User: The target is an anti-sigma factor antagonist from Dactylosporangium.

Target sequence: MQGRIGGGTVIVVRGDLDYGAAARFRACVERALQPPPGTLYLDLRLVTFVDSSGIGALVAAHGLSERAGSRLVLENPSGALVRTLRTAGLVTLFNLPPA

Starting minibinder: SEEAEELLKIVNAASEGLIYAFVNFGIDEKVVKKLMDHMLKASKKYAEEKKLPEEVKKKVDNIFDKLEKRIEELKQ

Co-folded model of the target and the binder:
């Protein structure tokens, strides 16, 4: 699920990012930051649903990355996820492009 | 309205997510409070842009007030 592309580290997230997946996702993020890459990419192309726990997991991944000195980038989020993050005021946290 | 319900649903989900991150990921309180302020401002801006009733903005305020209180309680 994890790989390196262009000198960064990529985590490919599949399926629902919900309460059941959040702990596994956290563990993946923590492992990817040991040692921290320059940039940690989260590829969300295969993410089908994100609930409150999933939003929390993304926020926490940002916090963990920032503490470790890595930049966190979300790639290929669904339109629904982008809309949710924009409405919640979290777009700038993840360096997502405007509309 | 449907837009008011959507906003409140998203704000509640984000609030719960922030608590989850604080408790389970140990993110710094200052980061939490900075995000809370950012989320509150964005939510009110959305409500203004969609011309939602003032009571919707008050509900948003209540959600963030509860979030702040929960963070304070969890610090102890």
């Amino acid at each position: 699920m994890q790989g390196r592309i262009g000198g960064g580290t990529v985590i490919v997230v599949r399926g629902d990012l919900d309460y059941g997946a959040a702990a596994r996702f956290r563990a993946c993020v923590e492992r990817a930051l040991q040692p921290p890459p320059g940039t940690l990419y989260l590829d969300l192309r295969l993410v089908t649903f994100v609930d409150s726990s999933g939003i929390g997991a993304l926020v926490a991944a940002h916090g963990l990355s920032e503490r470790a000195g890595s930049r966190l980038v979300l790639e290929n989020p669904s339109g629904a996820l982008v809309r949710t993050l924009r409405t919640a005021g979290l777009v700038t946290l993840f360096n997502l492009p405007p509309a | 309205s449907e837009e008011a319900e959507e906003l409140l649903k998203i704000v509640n989900a984000a609030s719960e997510g922030l608590i989850y991150a604080f408790v389970n990921f140990g993110i710094d309180e200052k980061v939490v409070k900075k995000l809370m302020d950012h989320m509150l401002k964005a939510s009110k801006k959305y409500a203004e842009e969609k011309k939602l009733p003032e009571e919707v903005k008050k509900k948003v305020d209540n959600i963030f007030d509860k979030l702040e209180k929960r963070i304070e309680e969890l610090k102890q």

Advisor: All structures and effects here are computed, by comparing predicted interfaces, rather than measured.

User: What verdict would you give A14Y, in the binder's first helix?

Advisor: Unfavourable; predicted binding goes down. Neither the starting design nor this mutant docks convincingly, so contacts cannot explain the drop.

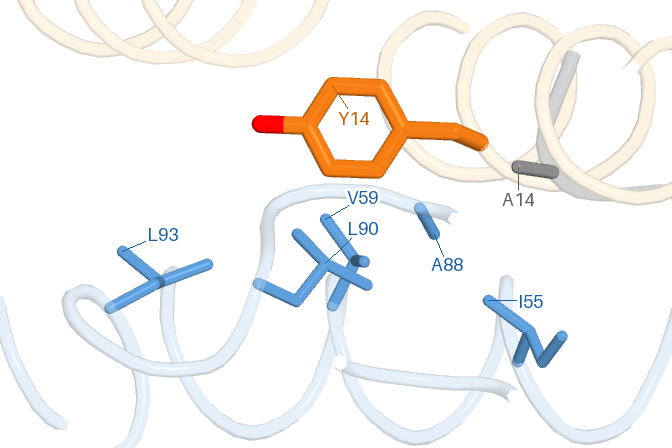
A14Y near the target's Ile55, Ala88 and Leu90, with the old side chain gray, the new one orange and target residues blue. These views use one predicted model apiece and draw its polar contacts as dashes; the text counts only contacts that most of the models share.

User: True or false: making I10N and G17N together changes binding very little.

Advisor: False; modelled binding deteriorates. Both swaps put polar asparagine into the first helix, but without a reliable pose neither can be singled out.

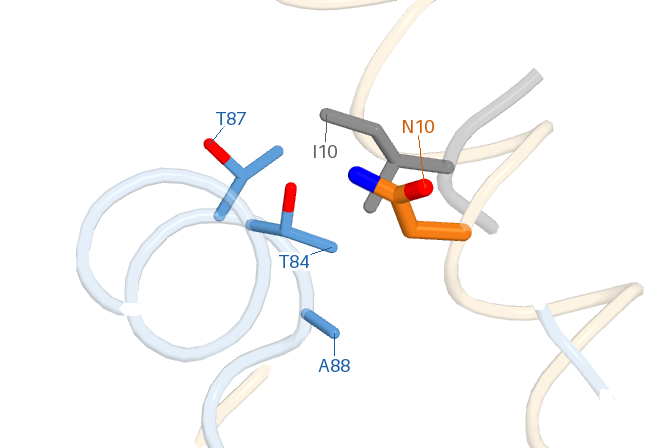
I10N near the target's Thr84, Thr87 and Ala88.

User: Is the binder improved by A21R?

Advisor: It appears not; predicted binding worsens. A small first-helix residue becomes long and charged, though the binder's placement remains too uncertain to show why that matters.

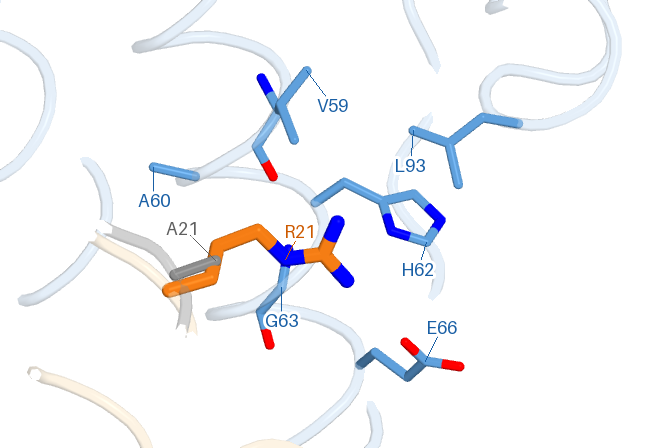
A21R near the target's Val59, Ala60 and Glu66, with the old binder overlaid on the new pose.

User: Is the E16N mutant likely to gain or lose affinity?

Advisor: Likely neither; predicted affinity holds. The swap removes a negative charge from the first helix, and Asn16 finds no lasting partner on the target.

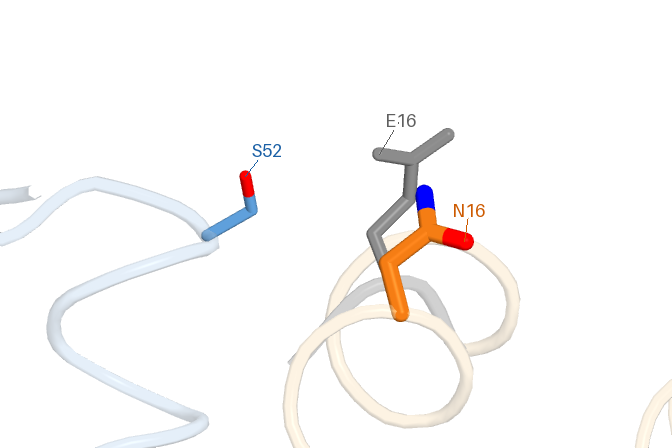
E16N near the target's Ser52.

User: Would I27M with M39Y hurt the binder's grip?

Advisor: Yes, the pair is expected to weaken it. One swap is in the loop and the other in the second helix, and with no dependable pose their effects are unclear. The starting design is still the current lead.

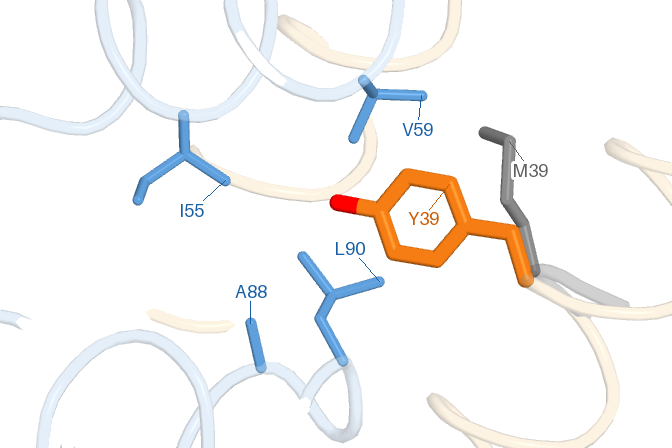
M39Y near the target's Ile55, Val59 and Leu90, with the old binder overlaid on the new pose.

User: Is binding worse or better with Y20F?

Advisor: Better, as predicted, and this becomes the current lead. The binder now settles into a defined pose, with Phe20 of its first helix against the target's Tyr19, Ala22 and Ser53. Only a hydroxyl is removed, which suggests this patch prefers a wholly nonpolar ring.

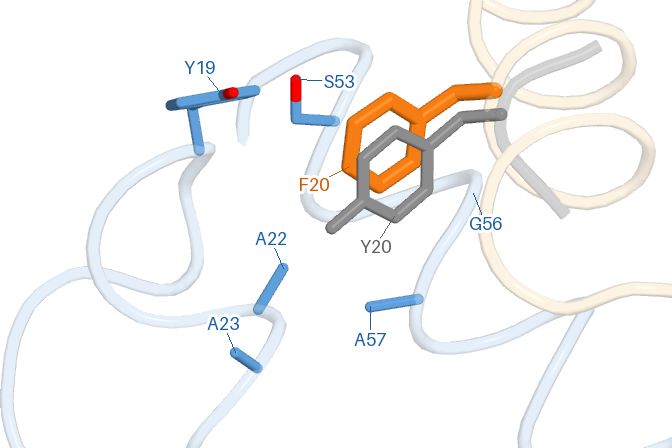
Y20F among the target's Tyr19, Ala22 and Ser53.

User: How would you rate F20W?

Advisor: Unfavourable; computed binding falls. Trp20 keeps none of phenylalanine's contacts steadily, and the binder's Phe25 loses the target's Ala57. The larger ring probably fits poorly.

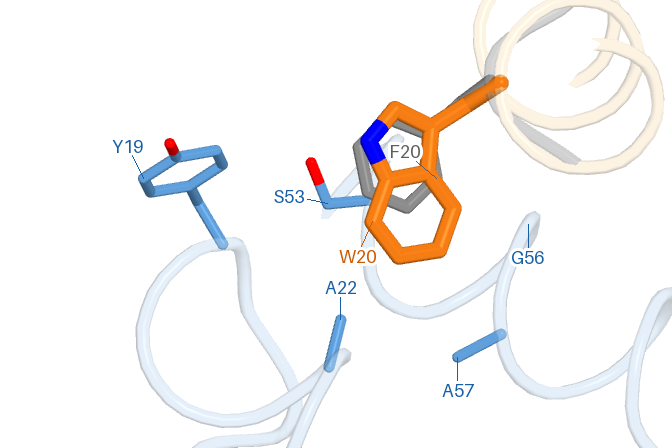
F20W beside the target's Tyr19, Ala22 and Ser53.

User: True or false: I10L makes little difference against the current lead.

Advisor: False; predicted binding deteriorates sharply. Ile10, in the first helix, rests on the target's Thr84, Thr87 and Ala88, whereas the leucine mutant has no reliable pose. The two are equal in size, so isoleucine's branching near the backbone may be what fits.

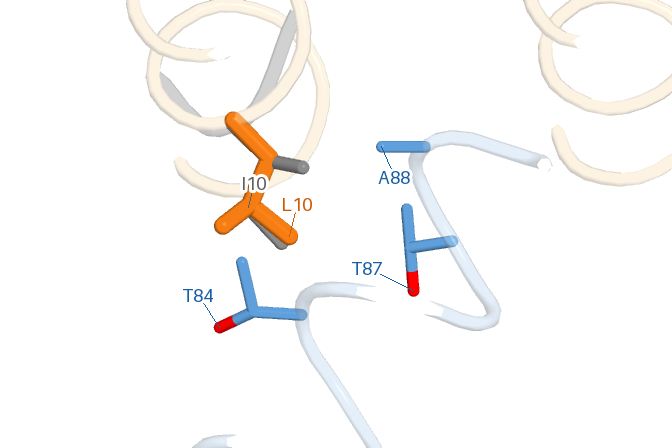
I10L by the target's Thr84, Thr87 and Ala88, with the mutant overlaid on the earlier pose.

User: Does A42S improve the binder?

Advisor: It appears not; modelled binding worsens. Ala42, in the second helix, only grazes the target from Arg86 to Gly89, yet serine leaves the docking uncertain. Such light contact does little to explain this.

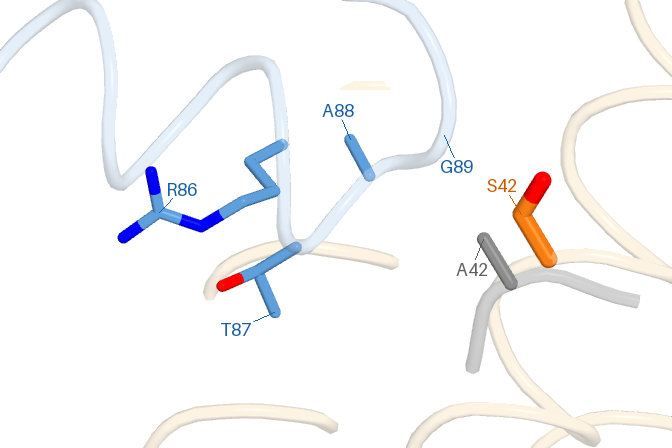
A42S facing the target's Arg86, Thr87, Ala88 and Gly89.

User: Should F25L gain or lose affinity?

Advisor: It is predicted to gain, and becomes the current lead. Like phenylalanine, Leu25 in the first helix nestles against the target's Ala22, Arg26, Ala57 and Ala60, and its backbone now hydrogen-bonds to Arg26, as the binder's Asn24 did before.

The binder's Lys34 also gains a salt bridge to the target's Glu66, and its Leu35 reaches the target's Val59. The smaller side chain may let the second helix seat better.

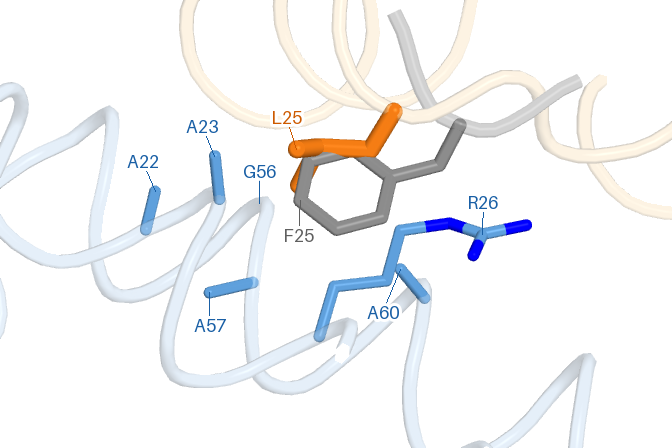
F25L among the target's Ala22, Arg26, Ala57 and Ala60.

User: With Leu25 in place, would A42S hurt the grip?

Advisor: Yes, it is expected to weaken it greatly. Ser42 brushes much the same target stretch as alanine, while the binder's Leu25 loses the target's Ala22. Both serine mutants may suffer from a hydroxyl with no good partner or a less stable helix, but the contacts do not settle it.

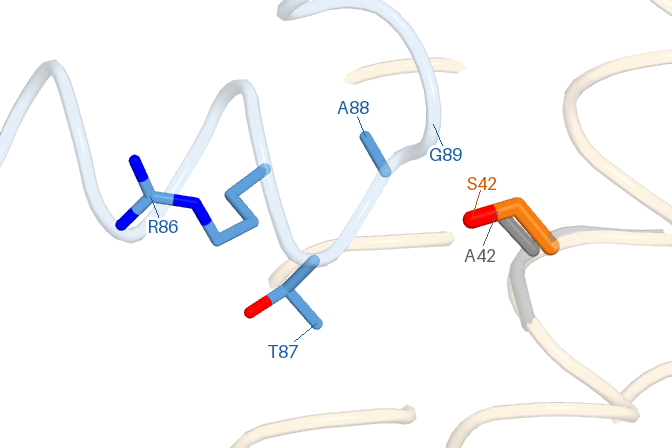
A42S beside the target's Arg86, Thr87, Ala88 and Gly89.

User: Is binding worse or better with M39A?

Advisor: Much worse, by prediction. Met39 reaches from the second helix to the target's Leu90, while alanine merely skims Ala88 and Gly89. The binder's Ala21 gains the target's Val59, but its Leu25 loses Ala22 and its Lys34 salt bridge breaks. Methionine probably fills space that supports the wider interface.

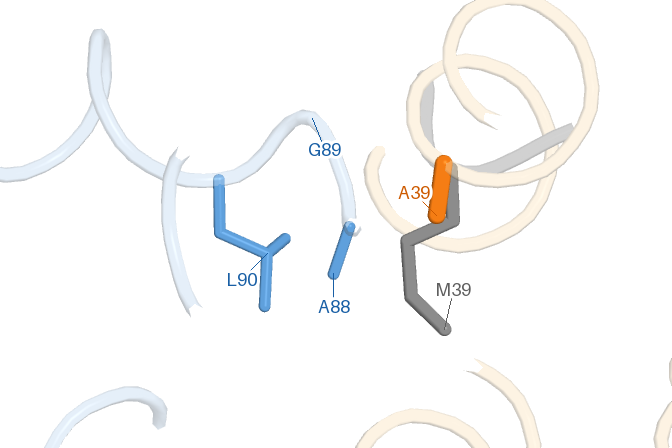
M39A near the target's Ala88, Gly89 and Leu90.

User: What is your verdict on F20H?

Advisor: Very unfavourable; predicted binding drops steeply. His20 keeps the target's Tyr19 and Ser53 but loses Ala22, and a new contact from the binder's Leu18 to the target's Val59 does not compensate. Tyrosine, tryptophan and histidine all bring a polar group, which may be why phenylalanine does best.

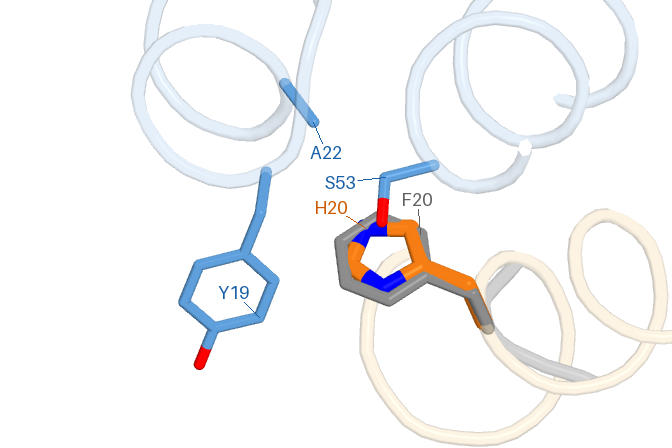
F20H beside the target's Tyr19, Ala22 and Ser53.

User: True or false: A14V with L35M leaves binding much as it is.

Advisor: False; computed binding improves, and both swaps enter the current lead. Ala14 only brushes the target's Ile55, Ala88 and Leu90, whereas Val14 sits firmly on Ile55. In the second helix, Met35 keeps leucine's contacts with the target's Val59 and Leu93 and adds His62.

Elsewhere, the binder's Leu18, Val31 and Lys34 gain the target's Val59, Gly63 and His62 respectively, while its Ile10 loses Ala88 and its Met39 loses Leu90. Fuller nonpolar packing plausibly helps, but neither swap can take the credit alone.

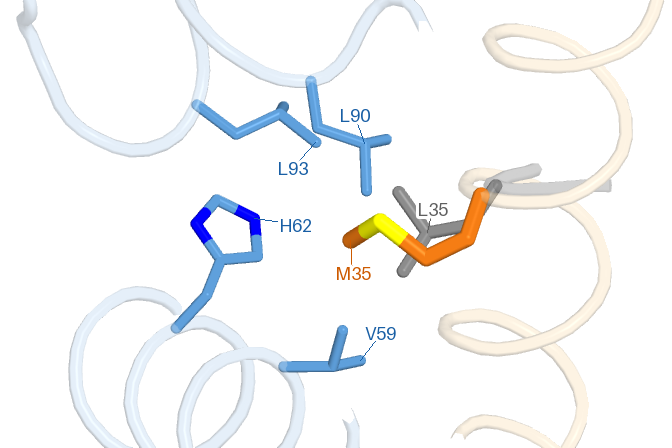
L35M among the target's Val59, His62, Leu90 and Leu93.

User: Is the binder improved by A13L?

Advisor: It appears not; predicted binding hardly moves, so Ala13 stays. Leucine turns the first helix's light touch on the target's Ser52 into real packing, but a small polar residue probably offers it little to bury.

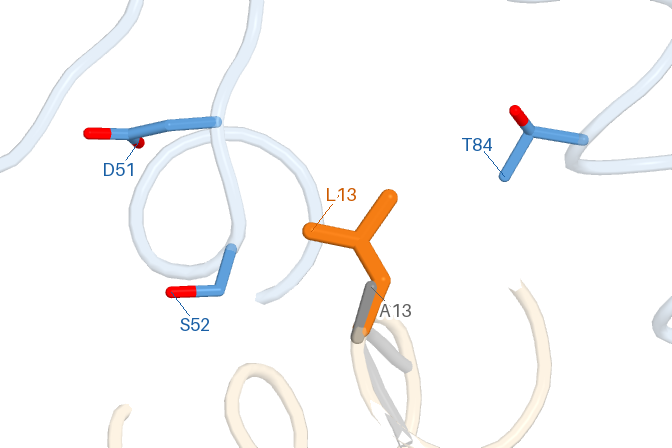
A13L near the target's Asp51, Ser52 and Thr84.

User: Is H38R likely to gain or lose affinity?

Advisor: Likely to gain, according to the predictions, and it becomes the current lead. Arg38, in the second helix, keeps histidine's hydrogen bond to the backbone of the target's Gly89, adds one to Thr92, and lies along Leu90 and Leu93. Its long stem and polar tip seem well matched to this mixed surface. The binder's Val14 also gains the target's Ala88, though its Met35 loses His62.

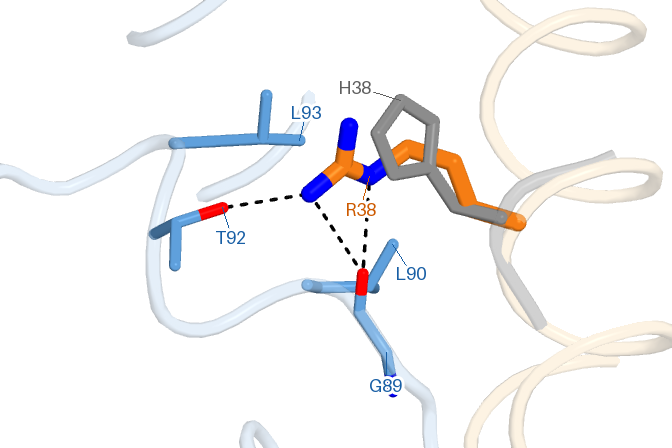
H38R among the target's Gly89, Leu90, Thr92 and Leu93.

User: Would L18V with A21Y hurt the grip?

Advisor: Yes, modelled binding weakens severely. In the current lead's first helix, Leu18 rests on the target's Val59 and Ala21 on its Gly56, but the mutant has no trustworthy pose. Valine may fall short, or tyrosine may crowd the close approach to glycine; the pair cannot tell us which.

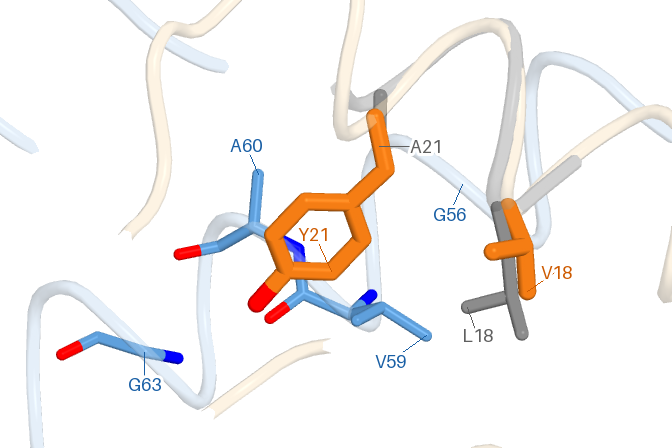
A21Y and L18V near the target's Gly56, Val59 and Ala60, with the mutant overlaid on the earlier pose.

User: Is binding worse or better with R38N?

Advisor: Worse, in the prediction. Asn38 loses the hydrogen bonds to the target's Gly89 and Thr92 and only grazes Leu90 and Leu93. Though polar, it is probably too short to do arginine's job.

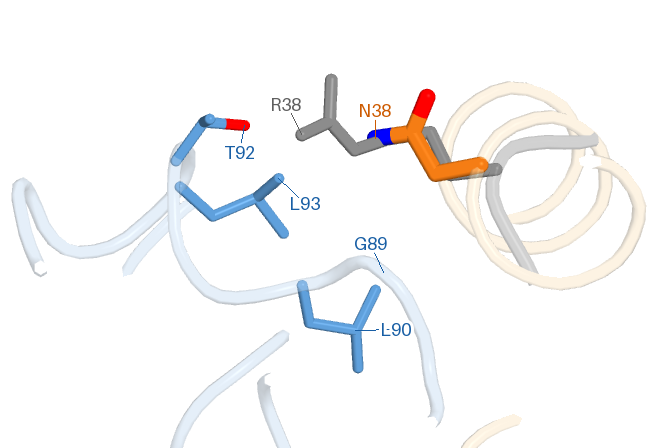
R38N near the target's Gly89, Leu90, Thr92 and Leu93.

User: Which design is best overall?

Advisor: The one carrying A14V, Y20F, F25L, L35M and H38R. It has a confidently modelled interface and is predicted to bind far better than the start.

Its sequence: SEEAEELLKIVNAVSEGLIFAFVNLGIDEKVVKKMMDRMLKASKKYAEEKKLPEEVKKKVDNIFDKLEKRIEELKQ

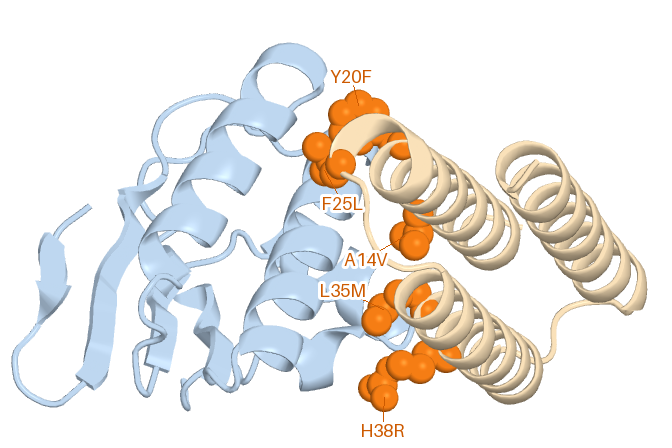
The final complex, with the target pale blue, the binder pale orange and side chains changed from the start as orange spheres.

User: What does this target want from a binder?

Advisor: The predictions favor closely fitted nonpolar side chains. On the binder's first helix, that means Ile10 on the target's Thr84 and Thr87, Phe20 on its Tyr19, Ala22 and Ser53, and Leu25 among its Ala22, Arg26, Ala57 and Ala60. The binder's Val14, Leu18 and small Ala21 cover the target's Ile55, Val59 and Gly56 respectively.

On the second helix they favor long side chains: Met35 on the target's Val59, Leu90 and Leu93, Met39 on its Ala88, and Arg38 hydrogen-bonding to its Gly89 and Thr92. The binder's Glu6 and Lys34 add salt bridges to the target's Arg83 and Glu66, though neither is tested by a swap.

They disfavor leucine at binder position 10, rings with polar groups at 20, short side chains at 38 and 39, and serine at 42. Bulky residues at 14 and 21 also look risky, although that evidence comes from uncertain poses.